# Design review of an antibody Fv against a Sphingomonadales toxin

The starting design was an antibody Fv with this sequence: VH: QVQLVQSGAEVKKPGASVKVSCKASGYIFPGYEINWMRQAPGQGLEWMGWIYPLVRMSTYADKFQGRVTFTLDTSISTAYMELSRLRSDDTAVYYCARGKHSPTSESIDYWGQGTLVTVSS VL: DVVMTQSPLSLPVTLGQPASISCRSSQSLLYNEGYYALHWYLQKPGQSPQLLIYLASKRASGVPDRFSGSGSGTDFTLKISRVEAEDVGVYYCMQGLEYPDTFGQGTKLEIK

Its target was a toxin from Sphingomonadales: MRLELSRKAKADLDDIRDYSVQRFGEARAILYLDPIEQAFRRILQFPESGASRSDLSTELRSISVGRHRLYYRVYAERVRIVRILHHAMEIERHL

The two are predicted to dock like this:
């Protein structure tokens, strides 16, 4: 099972890092993102543990990490992280 | 200031492998991805993929999937690109580059000096 | 893959005159509201590429204001208001919206 990061999810991650760097400095920003990396590994280990969000898009699942939600899909040989959005954002506008 | 310094030119035979190093300085290395590009003589630029220490992931362009491997040694702030089963059309200058620090987009802003890899029998 | 098409491919220009380079993408490069994932690079002879413009219109640090970028959707333009000798090289547009990242074919700017 492989983990993939969509282009939009990569951009989401970069935005989170850059925001944190501006607020807290580079070293703290990198540590702030550790929970997201840990969630990626957990999703790989238990791909179907996230809540189903088929209401939003076919095969979509989500998991909360701090103030963010990870949205992902499970395929036969891989898991794709689709978005990483702040919990205050409306997912329908950002899918 | 951000700087990426690459290993020197290499001459290889078809079927061999090459490993290019890219040593980064001037920023906190694990926080940003390293992109790899190549440019064949007289040709344009081609993106090969990236490695991102922060999330311990790599992405490879489909063309290179199965032949290229990106690795890191974070203790010396160095990224590596290894390309296997070399062919003569792999002759190119290979570049490493860091993603641009931007709150809203991804671009590639700091480039290494390039490493010429020549594949000839 | 997103195809990036540049025109012209060769651009001879008289010193002090304006220059314009077009880049067209096979799909919209809209990244989020108001931002396009389109970037411009200059590769001077014998050098690695350097970033000139990011997000279609933002100048990179140290880039003279005679360089400007514009465009939206699928159509983008790099302009040089007055070409100087140091502007010689190959100009590339790049999209950063979809993997794989892709470059235009390049526009070789020369002084005639």
């Amino acid at each position: 099972m492989r983990l993939e990061l969509s282009r939009k999810a990569k951009a989401d991650l970069d935005d989170i890092r850059d925001y944190s760097v501006q607020r807290f400095g580079e070293a703290r920003a990198i540590l702030y993102l550790d929970p997201i990396e840990q969630a990626f590994r957990r999703i790989l280990q238990f791909p179907e543990s996230g809540a189903s969000r088929s209401d939003l898009s076919t095969e979509l699942r989500s998991i909360s990490v701090g103030r963010h939600r990870l949205y992902y899909r499970v395929y036969a040989e891989r898991v794709r992280i689709v978005r990483i959005l702040h919990h205050a954002m409306e997912i329908e506008r950002h899918l | 200031q951000v700087q990426l310094v690459q290993s020197g030119a290499e001459v290889k035979k078809p079927g061999a492998s090459v490993k290019v190093s890219c040593k980064a300085s001037g920023y906190i290395f694990p926080g940003y991805e390293i992109n790899w590009m190549r440019q064949a003589p007289g040709q344009g630029l081609e993106w090969m993929g990236w490695i991102y220490p922060l999330v311990r992931m790599s992405t490879y362009a489909d063309k290179f999937q199965g032949r290229v491997t990106f690795t890191l040694d974070t203790s010396i702030s160095t990224a590596y690109m290894e390309l296997s089963r070399l062919r003569s059309d792999d002759t190119a200058v290979y570049y490493c580059a860091r993603g641009k620090h931007s709150p809203t987009s991804e671009s590639i802003d700091y480039w290494g000096q390039g490493t010429l890899v020549t594949v000839s029998s | 893959d997103v195809v990036m098409t540049q025109s012209p491919l060769s651009l001879p220009v008289t010193l002090g005159q304006p220059a314009s380079i077009s880049c067209r993408s096979s799909q919209s490069l809209l990244y989020n509201e108001g931002y396009y994932a389109l970037h411009w690079y200059l590769q001077k002879p014998g050098q690695s590429p350097q970033l000139l413009i990011y997000l279609a219109s933002k100048r990179a640090s140290g880039v003279p204001d005679r360089f400007s970028g514009s465009g939206s959707g699928t159509d983008f333009t790099l302009k040089i208001s007055r070409v100087e000798a140091e502007d010689v090289g190959v100009y590339y547009c790049m999209q950063g919206l979809e993997y794989p990242d892709t470059f235009g074919q390049g526009t070789k700017l020369e002084i005639k």

All structures and binding outcomes here were predicted by computer, not measured. HC and LC mark the antibody's heavy and light chains, each numbered sequentially, and unmarked residues belong to the toxin.

The Fv sat across the helix running from Arg7 to Val21. The LC CDR3 met Arg7, HC Glu33 formed a salt bridge with Lys10, and HC Tyr52 hydrogen-bonded to Asp14 and Arg17. The HC CDR2 also covered Leu13, Leu33 and Phe40, while the HC CDR1 reached Glu26 and Ile30.

Step 1. HC Thr104Asn was combined with LC Leu97Phe/Glu98Tyr/Tyr99Trp. HC Thr104 had grazed Asp15, LC Tyr99 had rested on Arg7, and the other two had only brushed that arginine. Next to the starting design, the variant was predicted to bind far worse. No reliable pose emerged, but three enlarged side chains in a row may have crowded the loop at Arg7.

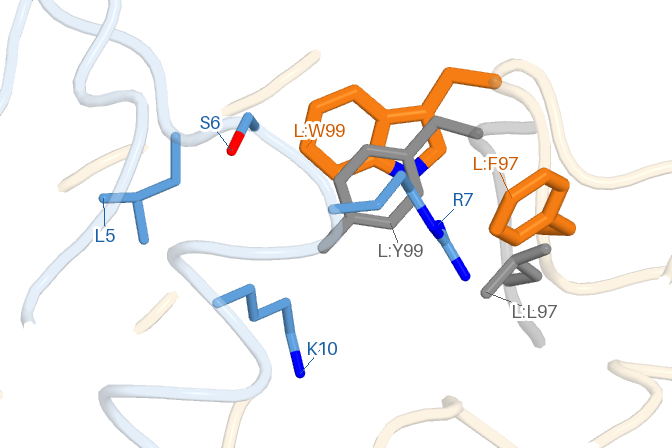
LC Tyr99Trp/Leu97Phe near Arg7 and Lys10, with old side chains gray, new ones orange and toxin residues blue. These views use one predicted model apiece and draw its polar contacts as dashes; the text counts only contacts that most of the models share.

Step 2. The mutations were HC Tyr52Asp/His101Lys/Glu106His and LC Tyr36Ser. HC Tyr52 had contacted Lys10, Leu13, Asp14 and Arg17, HC His101 had hydrogen-bonded to Asp18, and HC Glu106 had paired with Arg7 and Lys10. LC Tyr36 had no lasting contact. This variant fell far short of the starting design in predicted binding and could not be placed with confidence. Trading a well-packed ring for a carboxylate beside Asp14 was a plausible cause.

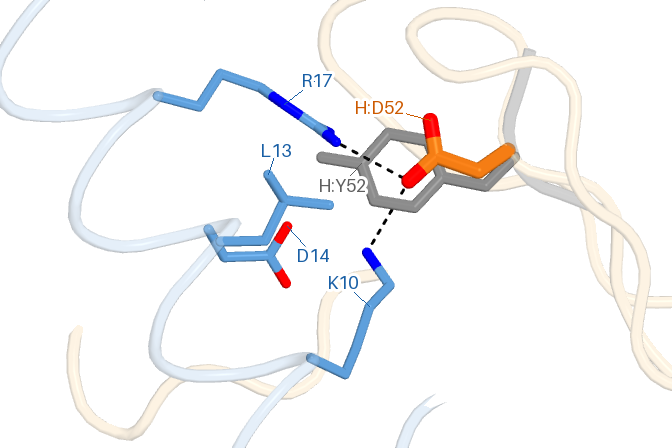
HC Tyr52Asp with Lys10, Leu13, Asp14 and Arg17.

Step 3. HC Pro30Val/Gly31Tyr replaced a proline with no lasting contact and a glycine whose backbone bonded to Arg17. Predicted binding improved, and both mutations were carried forward. HC Tyr31 kept that bond, lay against Arg17, Val21 and Glu26, and hydrogen-bonded to the backbone of Glu26 and Ile30. HC Leu54 gained contact with Arg17, while HC Ile28 left Ile30 and HC Tyr32 lost its bond to Glu26. The new ring probably filled an open patch, though HC Val30 could have helped by reshaping the loop.

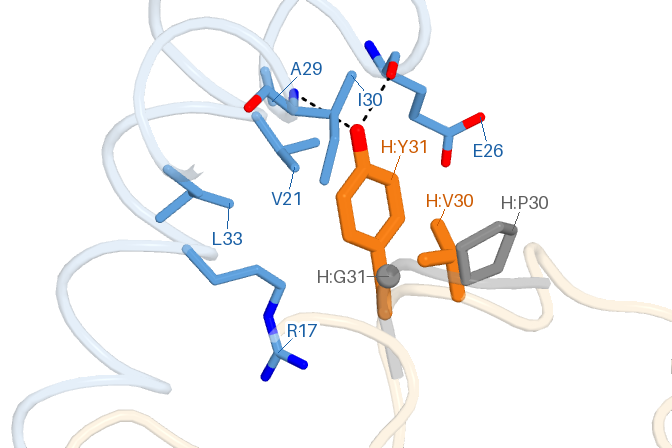
HC Gly31Tyr/Pro30Val with Arg17, Val21, Glu26 and Ile30.

Step 4. Next came HC Val55Ile/Lys100Val/His101Lys and LC Leu97Val. HC Val55 had touched Leu13 and Phe40 and made a backbone bond to Arg41, and HC His101 had bonded to Asp18. The other two had little or no contact. Binding was expected to increase relative to the best design so far, and all four were kept. HC Ile55 stayed on Leu13 and Phe40, and HC Lys101 on Asp18, both without the old hydrogen bonds. HC Val100 grazed Arg17, and LC Val97 grazed Arg7. Fuller hydrophobic packing may have helped, but the contacts did not clearly explain the gain.

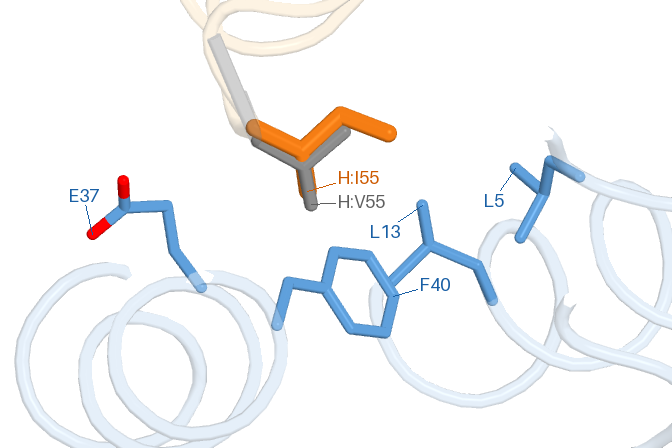
HC Val55Ile with Leu5, Leu13, Glu37 and Phe40.

Step 5. HC Tyr32Lys/Thr104Asp replaced a ring lying on Arg17 and a threonine with no steady partner. Compared with the best design so far, the variant was modelled to bind far worse. Neither new residue held the toxin, and HC Tyr31 lost its contacts with Ala29, Ile30 and Leu33. New salt bridges from HC Asp62 to Arg2 and HC Lys101 to Asp15 did not compensate. HC Tyr32 may have braced its neighbor, and lysine would also bring like charge near Arg17.

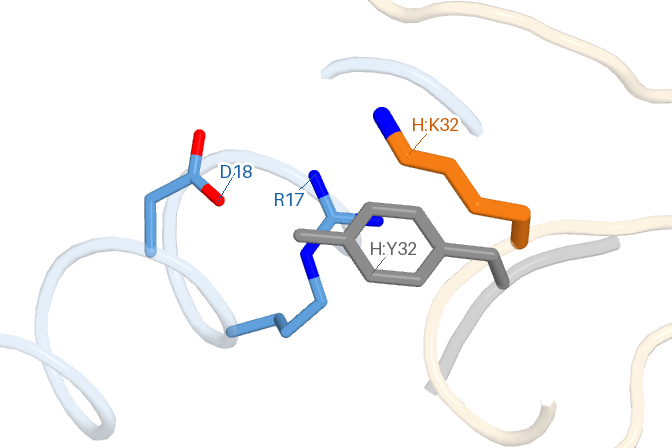
HC Tyr32Lys with Arg17 and Asp18.

Step 6. HC Tyr31Gly/Glu33Asp/Ile55Val/Glu106His altered, in order, the ring reaching from Arg17 to Leu33, the salt bridge to Lys10, the side chain on Leu13 and Phe40, and a residue backbone-bonded to Arg7. The variant roughly matched the best design so far in predicted binding and was not adopted. HC Asp33 and HC Val55 kept their partners, while HC Gly31 lost most contact and HC His106 had none. The pose shifted, and HC Ile28 gained contacts with Glu26, Ala27 and Ile30, perhaps offsetting the missing ring.

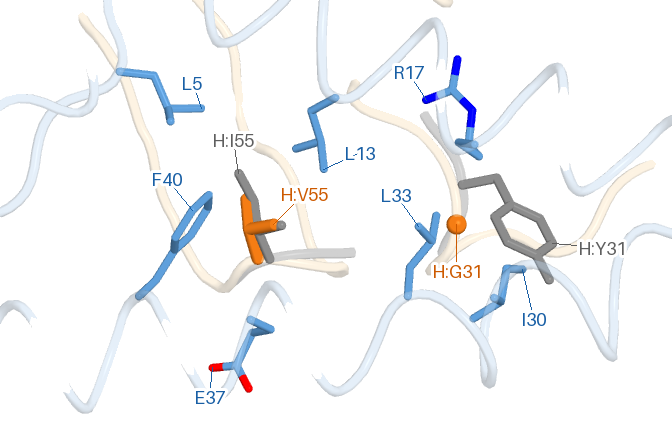
HC Tyr31Gly/Ile55Val with Leu13, Arg17, Ile30 and Phe40.

Step 7. HC Tyr31Arg/Glu33Lys/Trp50Ile/Leu54Phe changed the ring on Arg17, the acid paired with Lys10, the tryptophan on Leu5 and Lys10, and the leucine on Leu33. Computed binding worsened sharply, leaving no dependable pose. Positive charges facing Arg17 and Lys10 were likely liabilities, although no mutation was tested alone.

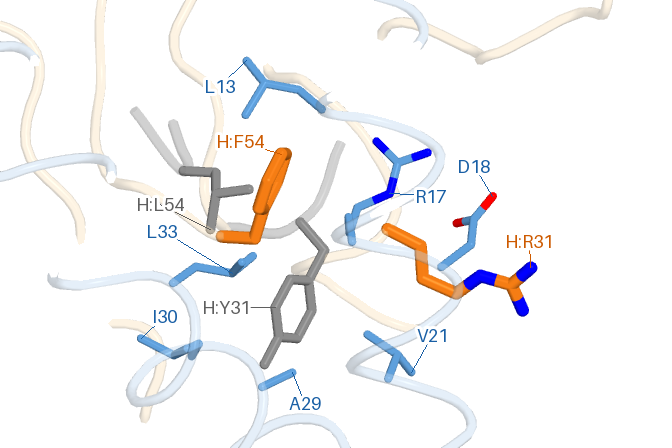
HC Tyr31Arg/Leu54Phe with Leu13, Arg17, Val21 and Leu33.

Step 8. HC Glu106Lys and LC Gly96Tyr both lay by Arg7, where the glutamate had made a backbone bond and the glycine a glancing contact. Binding was expected to decrease relative to the best design so far. LC Tyr96 gained packing and a backbone bond with Arg7, but HC Lys106 lost contact, possibly repelled by Arg7 and Lys10.

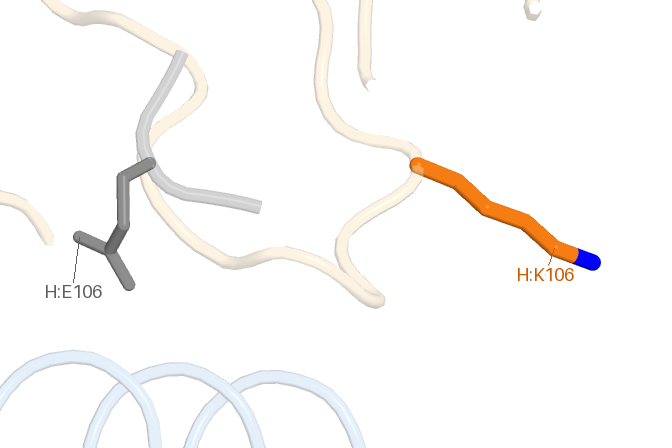
HC Glu106Lys, with the old binder laid onto the new pose and no toxin residue near enough to draw.

Step 9. HC Tyr31Glu/Ile55Thr replaced the ring covering Arg17, Val21 and Glu26 and the isoleucine on Leu13 and Phe40. Next to the best design so far, this variant was predicted to bind far worse, and its placement was uncertain. Polar groups probably suited these largely nonpolar contacts poorly, and Glu26 may have repelled the new acid.

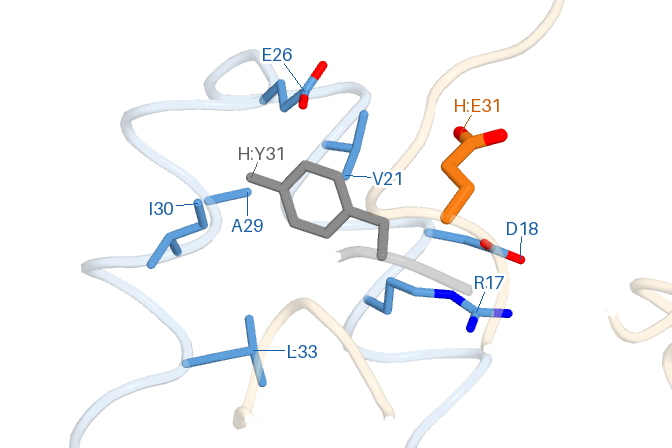
HC Tyr31Glu with Arg17, Val21, Glu26 and Ile30.

Step 10. HC Glu33Asp/Glu106His changed the acid bridging to Lys10 and the one backbone-bonded to Arg7. The variant was modelled to perform about as well as the best design so far, which stayed in place. Both interactions survived, suggesting that a shorter acid could reach Lys10 and that the backbone bond did not require glutamate.

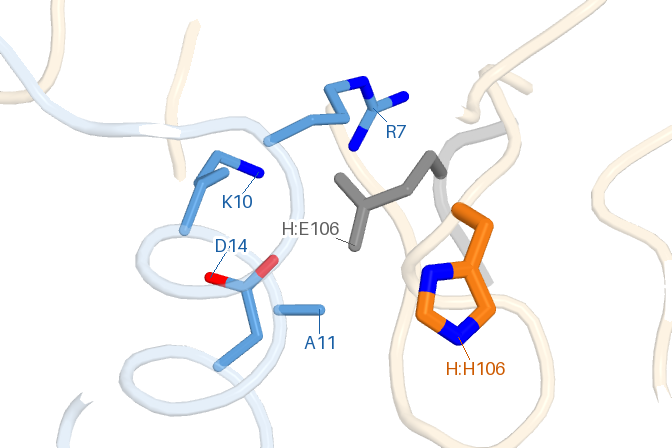
HC Glu106His with Arg7, Lys10, Ala11 and Asp14.

Step 11. HC Lys101His/Glu106Lys replaced the residues contacting Asp18 and Arg7, respectively. Predicted binding worsened. Neither new residue kept a steady contact, and HC Tyr52 lost its hydrogen bond to Asp14. As in step 8, lysine at HC position 106 seemed ill suited to the nearby positive charges, though it again came with another mutation.

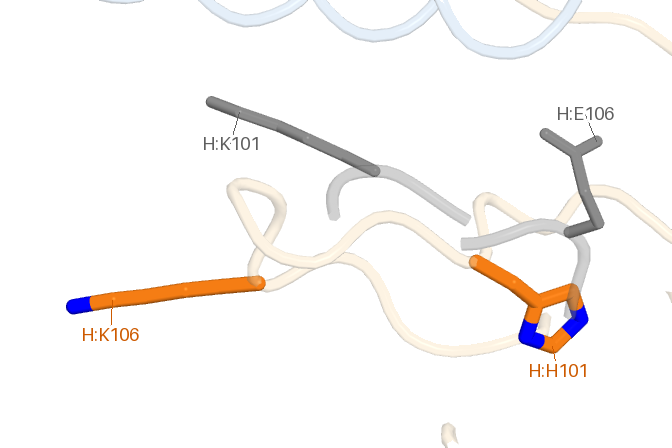
HC Glu106Lys/Lys101His, with the old binder laid onto the new pose and no toxin residue within drawing range.

Step 12. HC Leu54Phe/Thr104Tyr/Glu106Asp was joined by LC Tyr99Arg. HC Leu54 had rested on Leu33, HC Thr104 had no steady partner, and the other two had engaged Arg7. Binding was expected to drop far below that of the best design so far. HC Phe54 reached Arg17 as well as Leu33, but may have displaced HC Tyr31, which lost Ala29 and its bonds to Glu26 and Ile30. HC Asp106 and LC Arg99 only grazed Arg7, the arginine perhaps through repulsion. A salt bridge from HC Lys101 to Asp18 and a backbone bond from LC Val97 to Arg7 did not make up the loss.

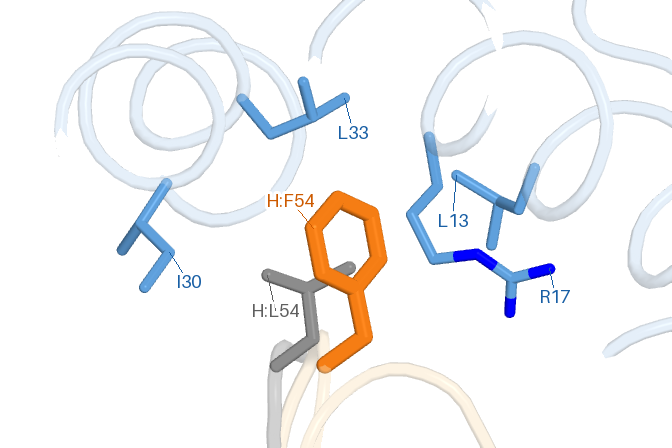
HC Leu54Phe with Leu13, Arg17, Ile30 and Leu33.

Step 13. HC Tyr31Gly/Glu106Ala removed the ring between Arg17 and Leu33 and shortened the residue bonded to Arg7. Against the best design so far, the variant was computed to bind worse. HC Ala106 kept the backbone bond and LC Tyr99 gained contact with Lys10, but HC Gly31 merely brushed Arg17. The missing ring was the likelier cause, this time without the extra HC Ile28 contacts of step 6.

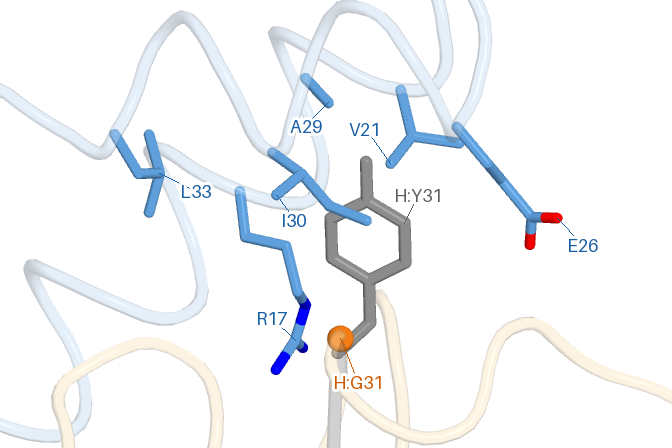
HC Tyr31Gly with Arg17, Val21, Glu26 and Leu33.

Step 14. HC Tyr52Arg/Lys101Tyr replaced the ring that contacted Lys10, Leu13, Asp14 and Arg17, and the lysine on Asp18. The variant greatly underperformed the best design so far in predicted binding, and no trustworthy pose was found. Together with step 2, this suggested that a charge of either sign was a poor substitute for HC Tyr52.

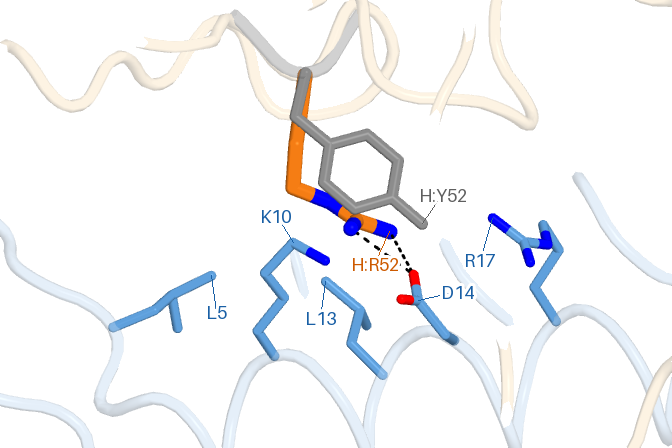
HC Tyr52Arg with Lys10, Leu13, Asp14 and Arg17.

Step 15. HC Leu54Gln/Met57Gln came with LC Tyr31Arg/Asp101Glu. HC Leu54 had touched Leu33, and HC Met57 had covered Leu3, Glu4 and Phe40. LC Tyr31 had lain on Lys8 and Ala11, and LC Asp101 had bridged to Arg7. Modelled binding worsened greatly, with no settled pose. Amides on hydrophobic surface and an arginine beside Lys8 could each have contributed.

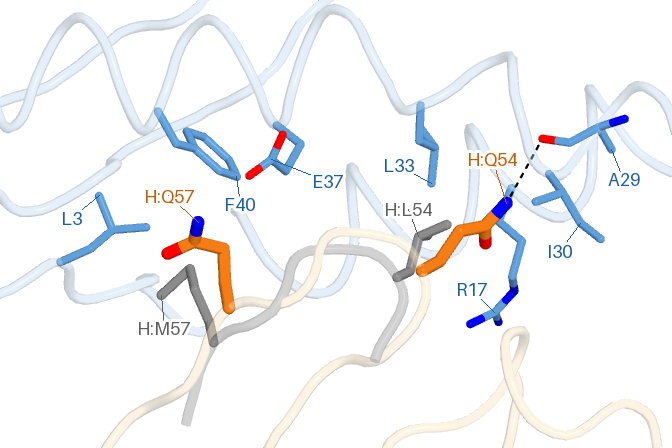
HC Leu54Gln/Met57Gln with Leu3, Leu33 and Phe40.

The best design overall came from step 4 and carried HC Pro30Val/Gly31Tyr/Val55Ile/Lys100Val/His101Lys and LC Leu97Val. Its interface was modelled confidently, and it was predicted to bind far better than the start.

Its sequence was: VH: QVQLVQSGAEVKKPGASVKVSCKASGYIFVYYEINWMRQAPGQGLEWMGWIYPLIRMSTYADKFQGRVTFTLDTSISTAYMELSRLRSDDTAVYYCARGVKSPTSESIDYWGQGTLVTVSS VL: DVVMTQSPLSLPVTLGQPASISCRSSQSLLYNEGYYALHWYLQKPGQSPQLLIYLASKRASGVPDRFSGSGSGTDFTLKISRVEAEDVGVYYCMQGVEYPDTFGQGTKLEIK

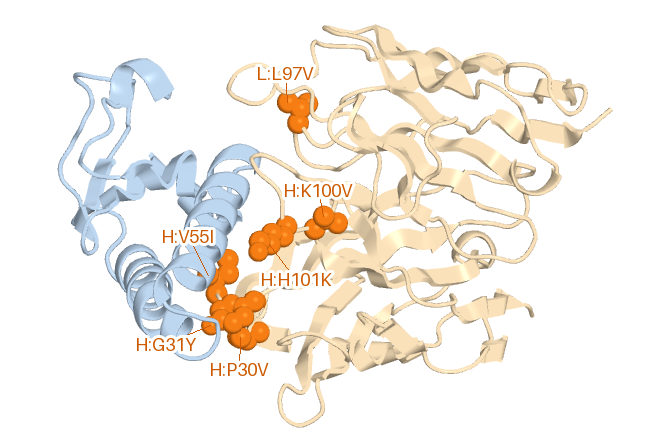
The final complex, with the toxin pale blue, the Fv pale orange and the mutated side chains as orange spheres.

The predictions favored aromatic side chains along the helix from Lys10 to Val21: HC Tyr31, HC Tyr32, HC Trp50 and HC Tyr52, although a shifted pose once managed without HC Tyr31. Beside them, they favored nonpolar, nonaromatic residues at HC positions 54, 55 and 57, over Leu3, Leu13, Leu33 and Phe40. Either acid at HC position 33 served Lys10, and the best design retained LC Tyr99 and LC Asp101 at Arg7.

They disfavored new positive charge near Arg7, Lys10 or Arg17, charged replacements for the interface tyrosines, polar groups on the hydrophobic patch, and extra bulk at HC position 54 or in the LC CDR3. Every step combined mutations, so these preferences for individual positions remained inferences.